Student: The target is a BFN domain-containing protein from a Planctomycetota bacterium.

Target sequence: MSQFIEVELVRVVVHERNDQQVIGLQERGGERSFPIVIGTNEAFEIHRKITGIESQRPLTHDLIGNLLRACDASVERVVISDLRGGTFYAVIVIQLASGDSVEVDSRPSDAIALSVQSGCPIYASEQVFEELGRPPE

Starting minibinder sequence: RRRRIRVVRVEVAAMTPARYEAMKAELARLADTDPRADVLLRMLAFVEEAERRTGDTERALDFALFLYAFWFPDRLPPPSDGDEADRLTIIDV

Tutor: The structures here are computer models, and each effect on binding is predicted from them rather than measured.

Student: The first round is I91K, in the binder's second strand. What happens?

Tutor: Predicted affinity falls sharply. Ile91 rests against the target's Val12 and His47 and shares a backbone hydrogen bond with Val12. With lysine, the binder cannot be placed reliably, so its new contacts are unknown. A charge is probably costly on this partly nonpolar patch. The starting design remains the running best.

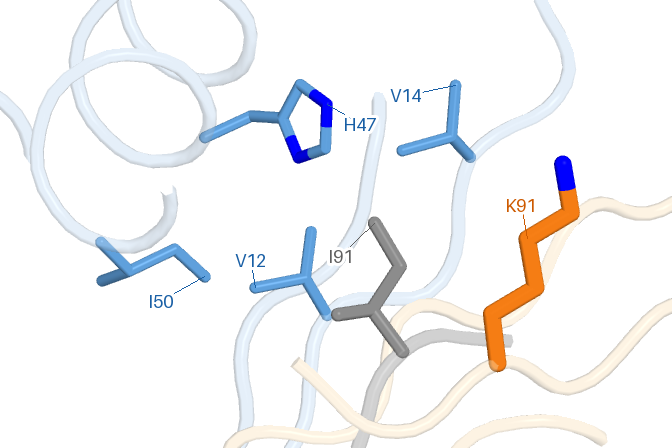
I91K, laid onto the earlier design's pose, with the old side chain gray, the new one orange, and target Val12, Val14, His47 and Ile50 blue. In every panel, a dashed line is a polar contact in that particular model; only those that persist from model to model count as bonds in the text.

Student: What about R3V, in the loop near the binder's N-terminus?

Tutor: Predicted binding hardly moves. Arg3 only grazes the target's Val116, and valine finds no lasting partner, so there seems little to gain or lose. The mutation is dropped.

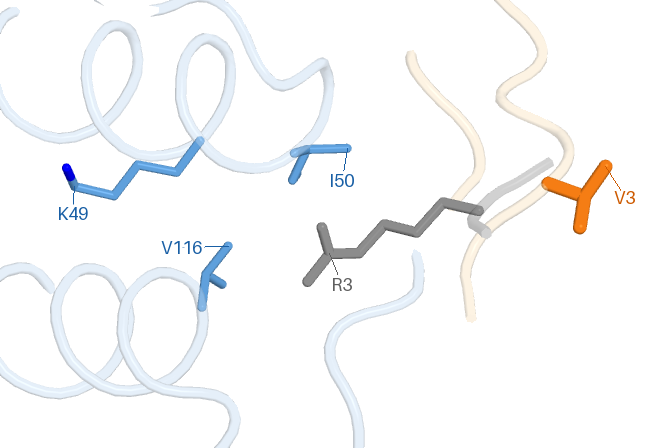
R3V, shown with target Lys49, Ile50 and Val116.

Student: And R59N, in the third helix?

Tutor: Predicted affinity stays about level. Arg59 forms a salt bridge with the target's Asp19 and a hydrogen bond to its Gln20, whereas the shorter asparagine just brushes target Asn18. Those polar links apparently add little overall, perhaps because water can satisfy the same groups. Arg59 stays.

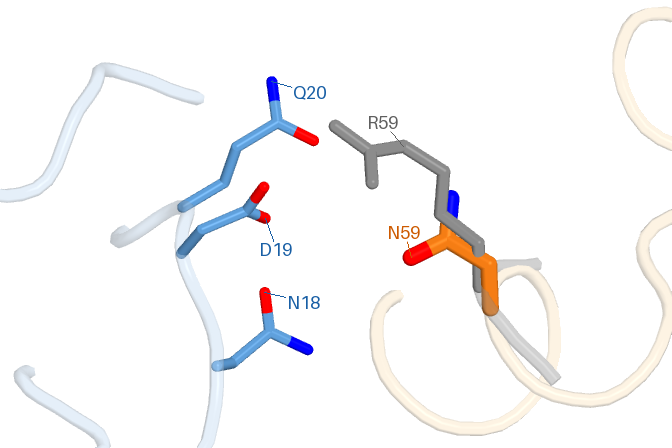
R59N beside target Asn18, Asp19 and Gln20.

Student: Back on the strand, how does I91F fare?

Tutor: It makes no real difference to predicted binding. Phenylalanine keeps isoleucine's backbone bond and its packing against target Val12 and His47, and also reaches Val14. Set beside lysine, this suggests that nonpolar character matters more here than exact shape. The running best keeps Ile91.

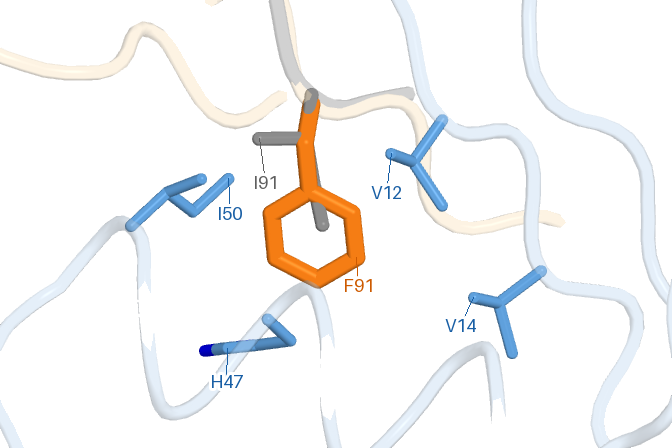
I91F among target Val12, Val14, His47 and Ile50.

Student: What does F66A do in the third helix?

Tutor: It is predicted to boost binding greatly, and becomes the running best. Phe66 lies against the target's His15, Asn18, Gln20 and Val22. Alanine only skims that surface, while the binder's Leu65 now settles against His15. The ring may have been crowding the site and holding the helix away, so touching more of the target need not mean fitting it better.

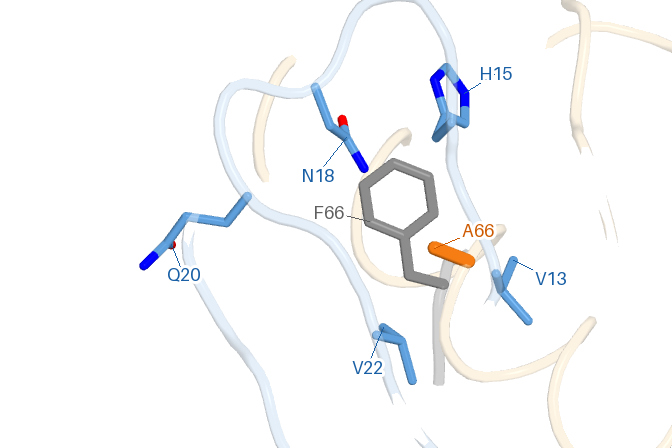
F66A, with target Val13, His15, Asn18, Gln20 and Val22.

Student: With Ala66 carried forward, what comes of F70D, a turn along the helix?

Tutor: A steep fall in predicted affinity, so Phe70 stays. Its ring packs against the target's Arg11, Gly24, Phe34 and Pro35. Aspartate keeps the backbone hydrogen bond to Arg11, adds a salt bridge to it and touches target Val22, but gives up the ring's packing. The binder's Glu58 and Arg59 also lose their salt bridges. The new charge pair seems a poor substitute for covering a largely nonpolar patch.

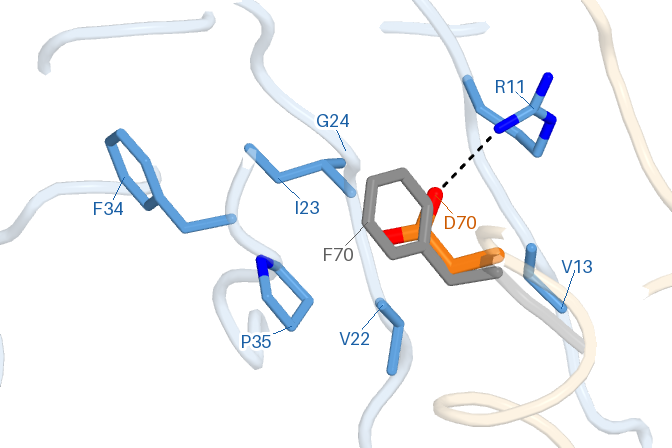
F70D amid target Arg11, Val22, Gly24, Phe34 and Pro35.

Student: How does L88S, in the second strand, turn out?

Tutor: It is predicted to diminish binding and is set aside. Leu88 leans on the target's His15, and serine hydrogen-bonds to that residue instead. The binder's Leu65 also leaves His15, and its Glu58 and Asp86 lose salt bridges to target Arg17. Nonpolar bulk against the histidine ring is probably worth more than the hydrogen bond.

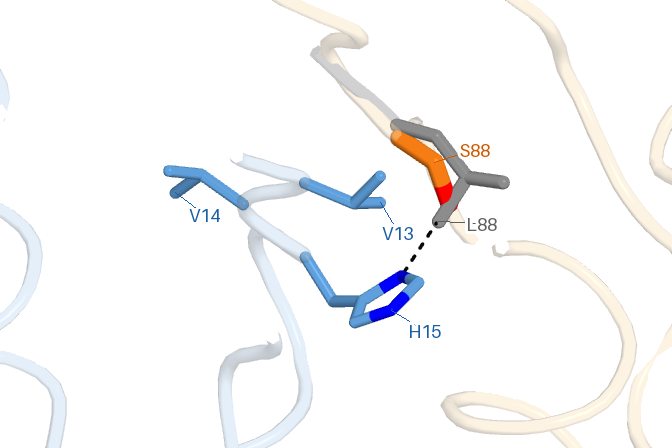
L88S next to target Val13, Val14 and His15.

Student: This round is D62Q, in the third helix. What is the result?

Tutor: Predicted binding is essentially unchanged. Asp62 touches target His15 and forms a salt bridge with Arg17. Glutamine lies against both and makes a backbone hydrogen bond to target Asn18, which may offset the lost charge pair. Asp62 is retained.

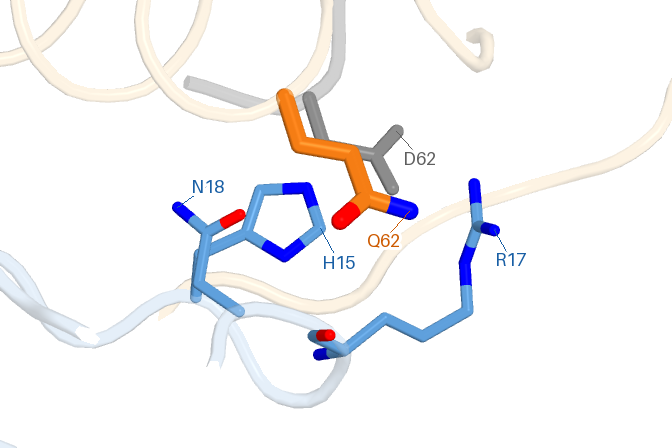
D62Q alongside target His15, Arg17 and Asn18.

Student: And V93I, at the binder's C-terminus?

Tutor: Predicted affinity holds steady. Like valine, isoleucine sits against the target's Leu9 and Val10 and pairs with the backbone of Val10. Its extra carbon reaches target Ile50 to no evident benefit, so Val93 remains.

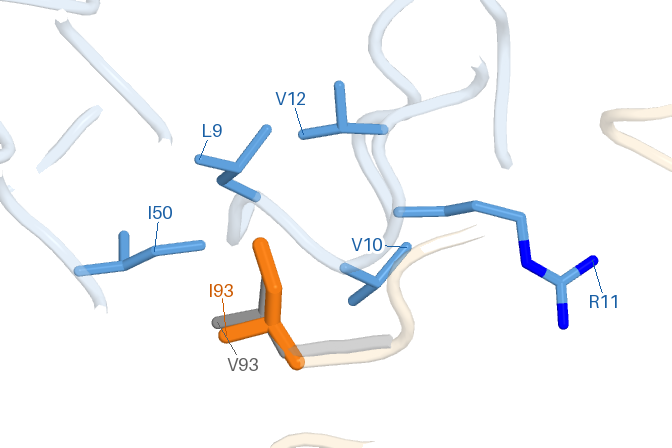
V93I, with target Leu9, Val10, Arg11, Val12 and Ile50.

Student: What happens one residue earlier, with D92P?

Tutor: Predicted affinity falls a long way, and the mutation is discarded. Asp92 forms a salt bridge with the target's Arg11, while proline makes only glancing contact with its Val10. Proline also restricts the backbone and lacks an amide hydrogen, so it may distort the strand's end as well as removing the charge.

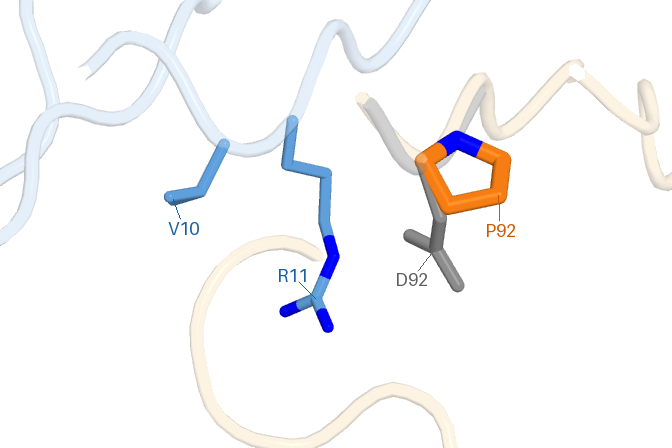
D92P near target Val10 and Arg11.

Student: How about V93F?

Tutor: There is no appreciable shift in predicted binding. The ring preserves valine's contacts and spreads onto the target's Arg11, Val12 and Ile50, while the binder's third helix gains some contacts and loses others. This terminal position appears to accept nonpolar side chains of quite different sizes. Valine stays.

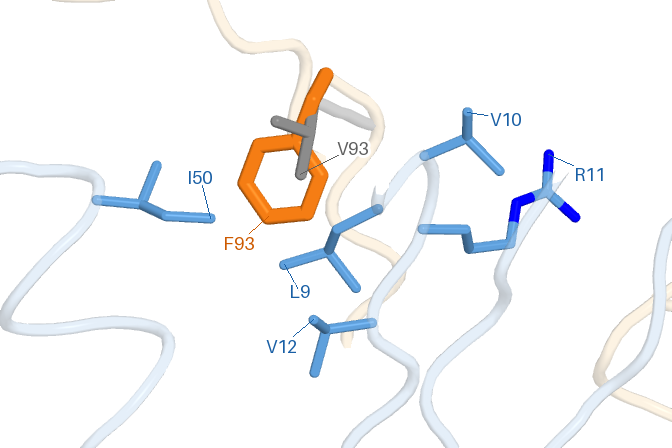
V93F beside target Leu9, Val10, Arg11, Val12 and Ile50.

Student: And what does D92S give?

Tutor: Serine is predicted to diminish binding, though less than proline. It replaces the salt bridge to target Arg11 with a hydrogen bond, and the binder's Val93 slips off target Leu9. Both replacements remove the negative charge, so that charge likely matters, with proline perhaps paying a further backbone penalty. Asp92 is kept.

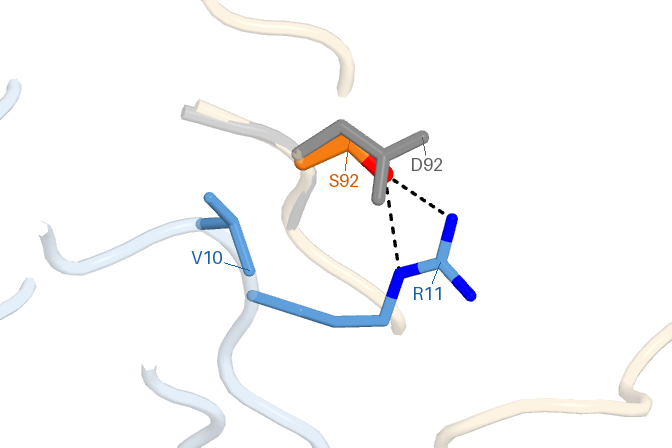
D92S, with target Val10 and Arg11.

Student: What is the effect of R3Q?

Tutor: Predicted affinity is much the same. In the running best, Arg3 just brushes the target's Glu8, and glutamine makes no consistent contact. Together with valine, this points to a position outside the working interface. The mutation is not carried forward.

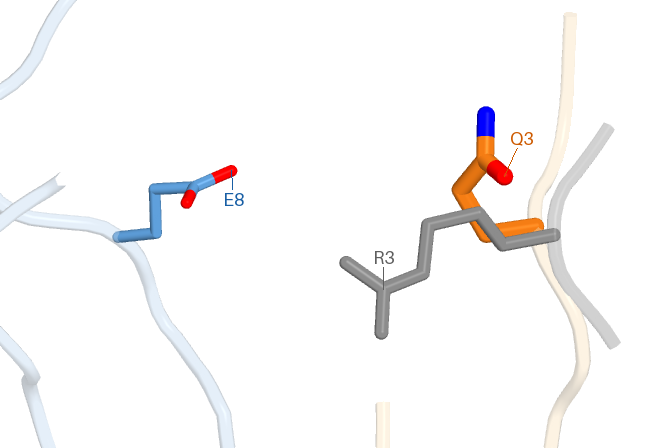
R3Q, shown with target Glu8.

Student: Returning to the third helix, how does F70K do?

Tutor: It is predicted to diminish binding severely. The ring that covers target Gly24, Phe34 and Pro35 is gone, and the modelled placement is too uncertain to read new contacts from. Repulsion from target Arg11 might contribute, but aspartate also fares badly, so losing the aromatic packing is the simpler shared explanation. Phe70 remains.

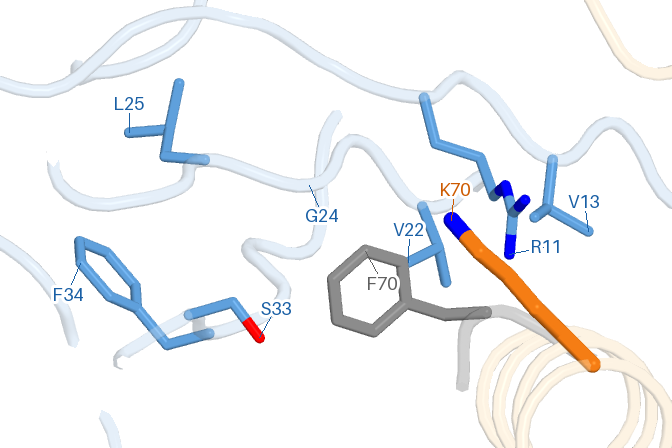
F70K, overlaid on the earlier design's pose, with target Arg11, Val22, Gly24, Ser33 and Phe34.

Student: What about A66Y?

Tutor: Predicted affinity falls heavily, so alanine stays. Where Ala66 makes only light contact, tyrosine presses on the target's His15, Asn18 and Val22 and hydrogen-bonds to Asn18. Meanwhile, the binder's Asp62 and Leu65 come away from His15. With both aromatic residues far behind alanine, the likely problem is bulk, which an added hydrogen bond does not make up for.

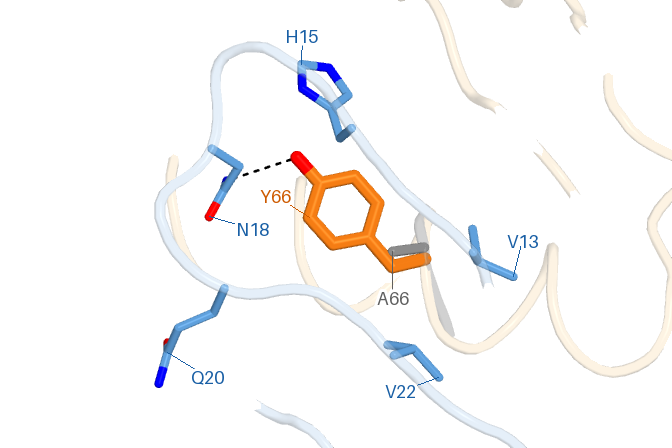
A66Y among target Val13, His15, Asn18, Gln20 and Val22.

Student: How does W71F, late in the third helix, compare?

Tutor: Predicted affinity rises, and Phe71 joins Ala66 in the running best. Trp71 hydrogen-bonds to the target's Ser33 and lies against its Phe34 and Pro35. Phenylalanine keeps only Pro35, but in the binder's second helix, Arg42 and Met43 gain contact with target Leu132, and Met43 with target Phe88. The smaller ring may let that helix settle, though similar contacts appear in variants that do not improve, so they are not a full explanation.

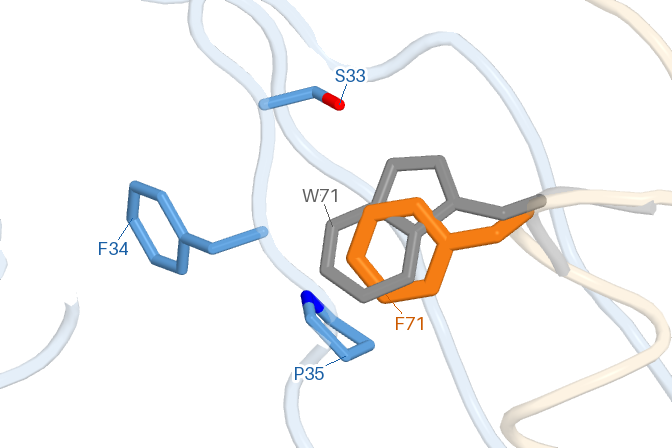
W71F next to target Ser33, Phe34 and Pro35.

Student: On that background, what does the charge reversal E58R do?

Tutor: It leaves predicted binding about where it is. Glu58, in the third helix, forms a salt bridge with target Arg17. Arginine puts a like charge there, and the binder's Asp62 loses its own bridge to Arg17. These pairings seem dispensable, perhaps because an arginine on a loop can turn toward water. Glu58 is retained.

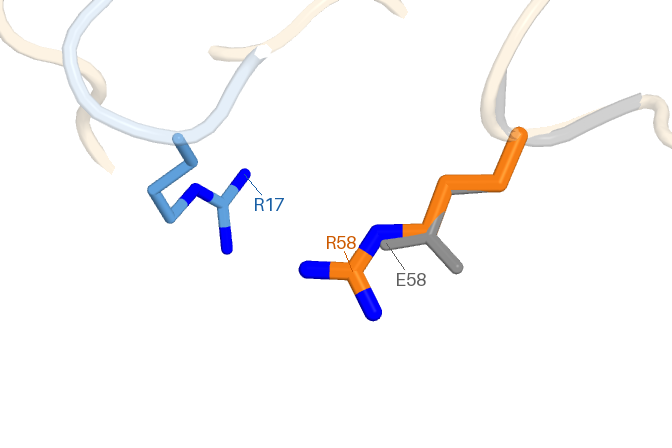
E58R beside target Arg17.

Student: And F63T, in the same helix?

Tutor: This mutation is predicted to boost binding, and it enters the running best. Phe63 rests on the target's Asn18, Gln20 and Val37. Threonine still touches Val37 but hydrogen-bonds to Asn18 and Gln20, and the binder's Leu67 now reaches Val37 too. Its Arg59 trades a hydrogen bond to Gln20 for packing. With a hydroxyl and a methyl group, threonine plausibly suits this mixed surface better than a large ring.

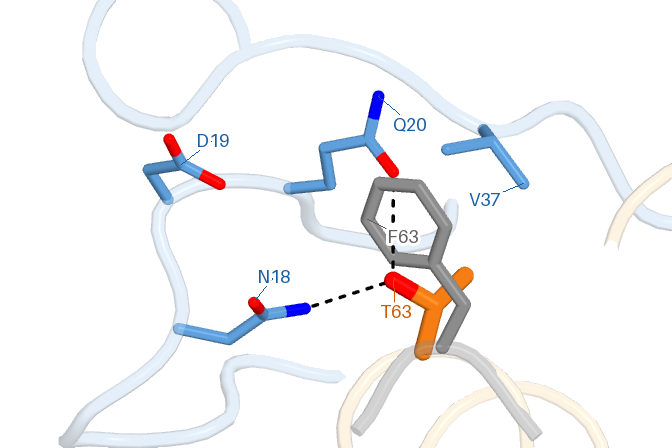
F63T, with target Asn18, Asp19, Gln20 and Val37.

Student: What comes of T89M, in the second strand?

Tutor: No clear change in predicted affinity, so Thr89 stays. Both residues share a backbone hydrogen bond with the target's Val14, and methionine adds side-chain contact with it. The position seems to contribute mainly through its backbone.

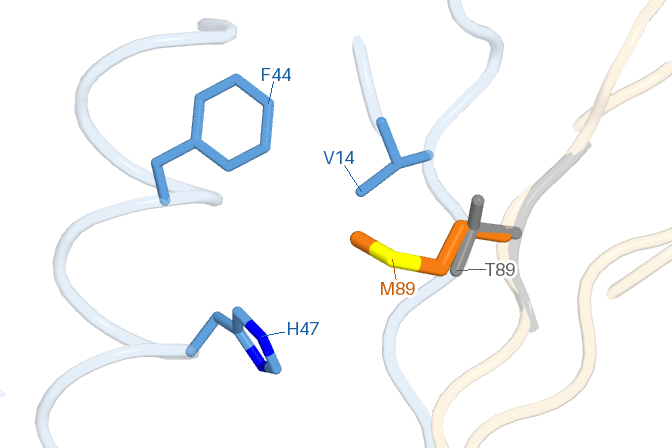
T89M, shown with target Val14, Phe44 and His47.

Student: Which design ranks highest overall?

Tutor: The one carrying F63T/F66A/W71F, whose predicted binding is far stronger than the starting design's.

Its sequence: RRRRIRVVRVEVAAMTPARYEAMKAELARLADTDPRADVLLRMLAFVEEAERRTGDTERALDTALALYAFFFPDRLPPPSDGDEADRLTIIDV

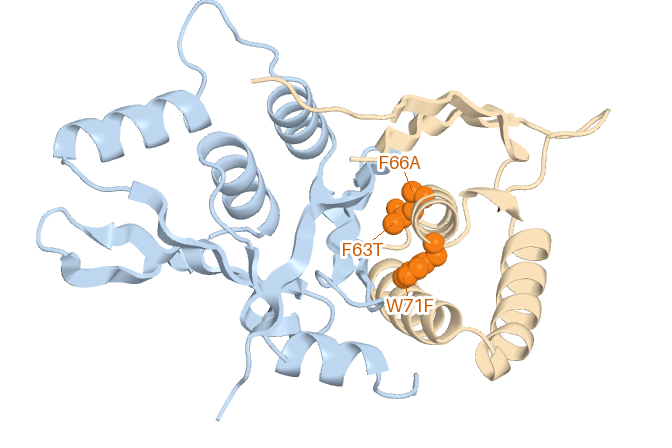
The whole final complex, with the target pale blue, the binder pale orange and the side chains of F63T/F66A/W71F as orange spheres.

Student: So what does this target want from a binder?

Tutor: The predictions favor a strand that pairs with the target's backbone at Val10, Val12, Val14 and Glu16. Along it, they favor leucine at binder position 88 against target His15, a nonpolar residue at 91 against target Val12 and His47, and aspartate at 92 facing target Arg11. Extra nonpolar bulk at 89, 91 or 93 is tolerated without benefit.

On the binder's third helix, they favor phenylalanine at 70 over target Gly24, Phe34 and Pro35, with smaller residues than the starting ones around it: threonine at 63 for target Asn18 and Gln20, alanine at 66 against target Val22, and phenylalanine at 71 on Pro35. Binder positions 3, 58, 59 and 62 are indifferent to the mutations tried. The second helix also meets the target, but no round mutates it.

The predictions disfavor a charge at 70, lysine at 91, an aromatic ring at 66, serine at 88, and serine or especially proline at 92.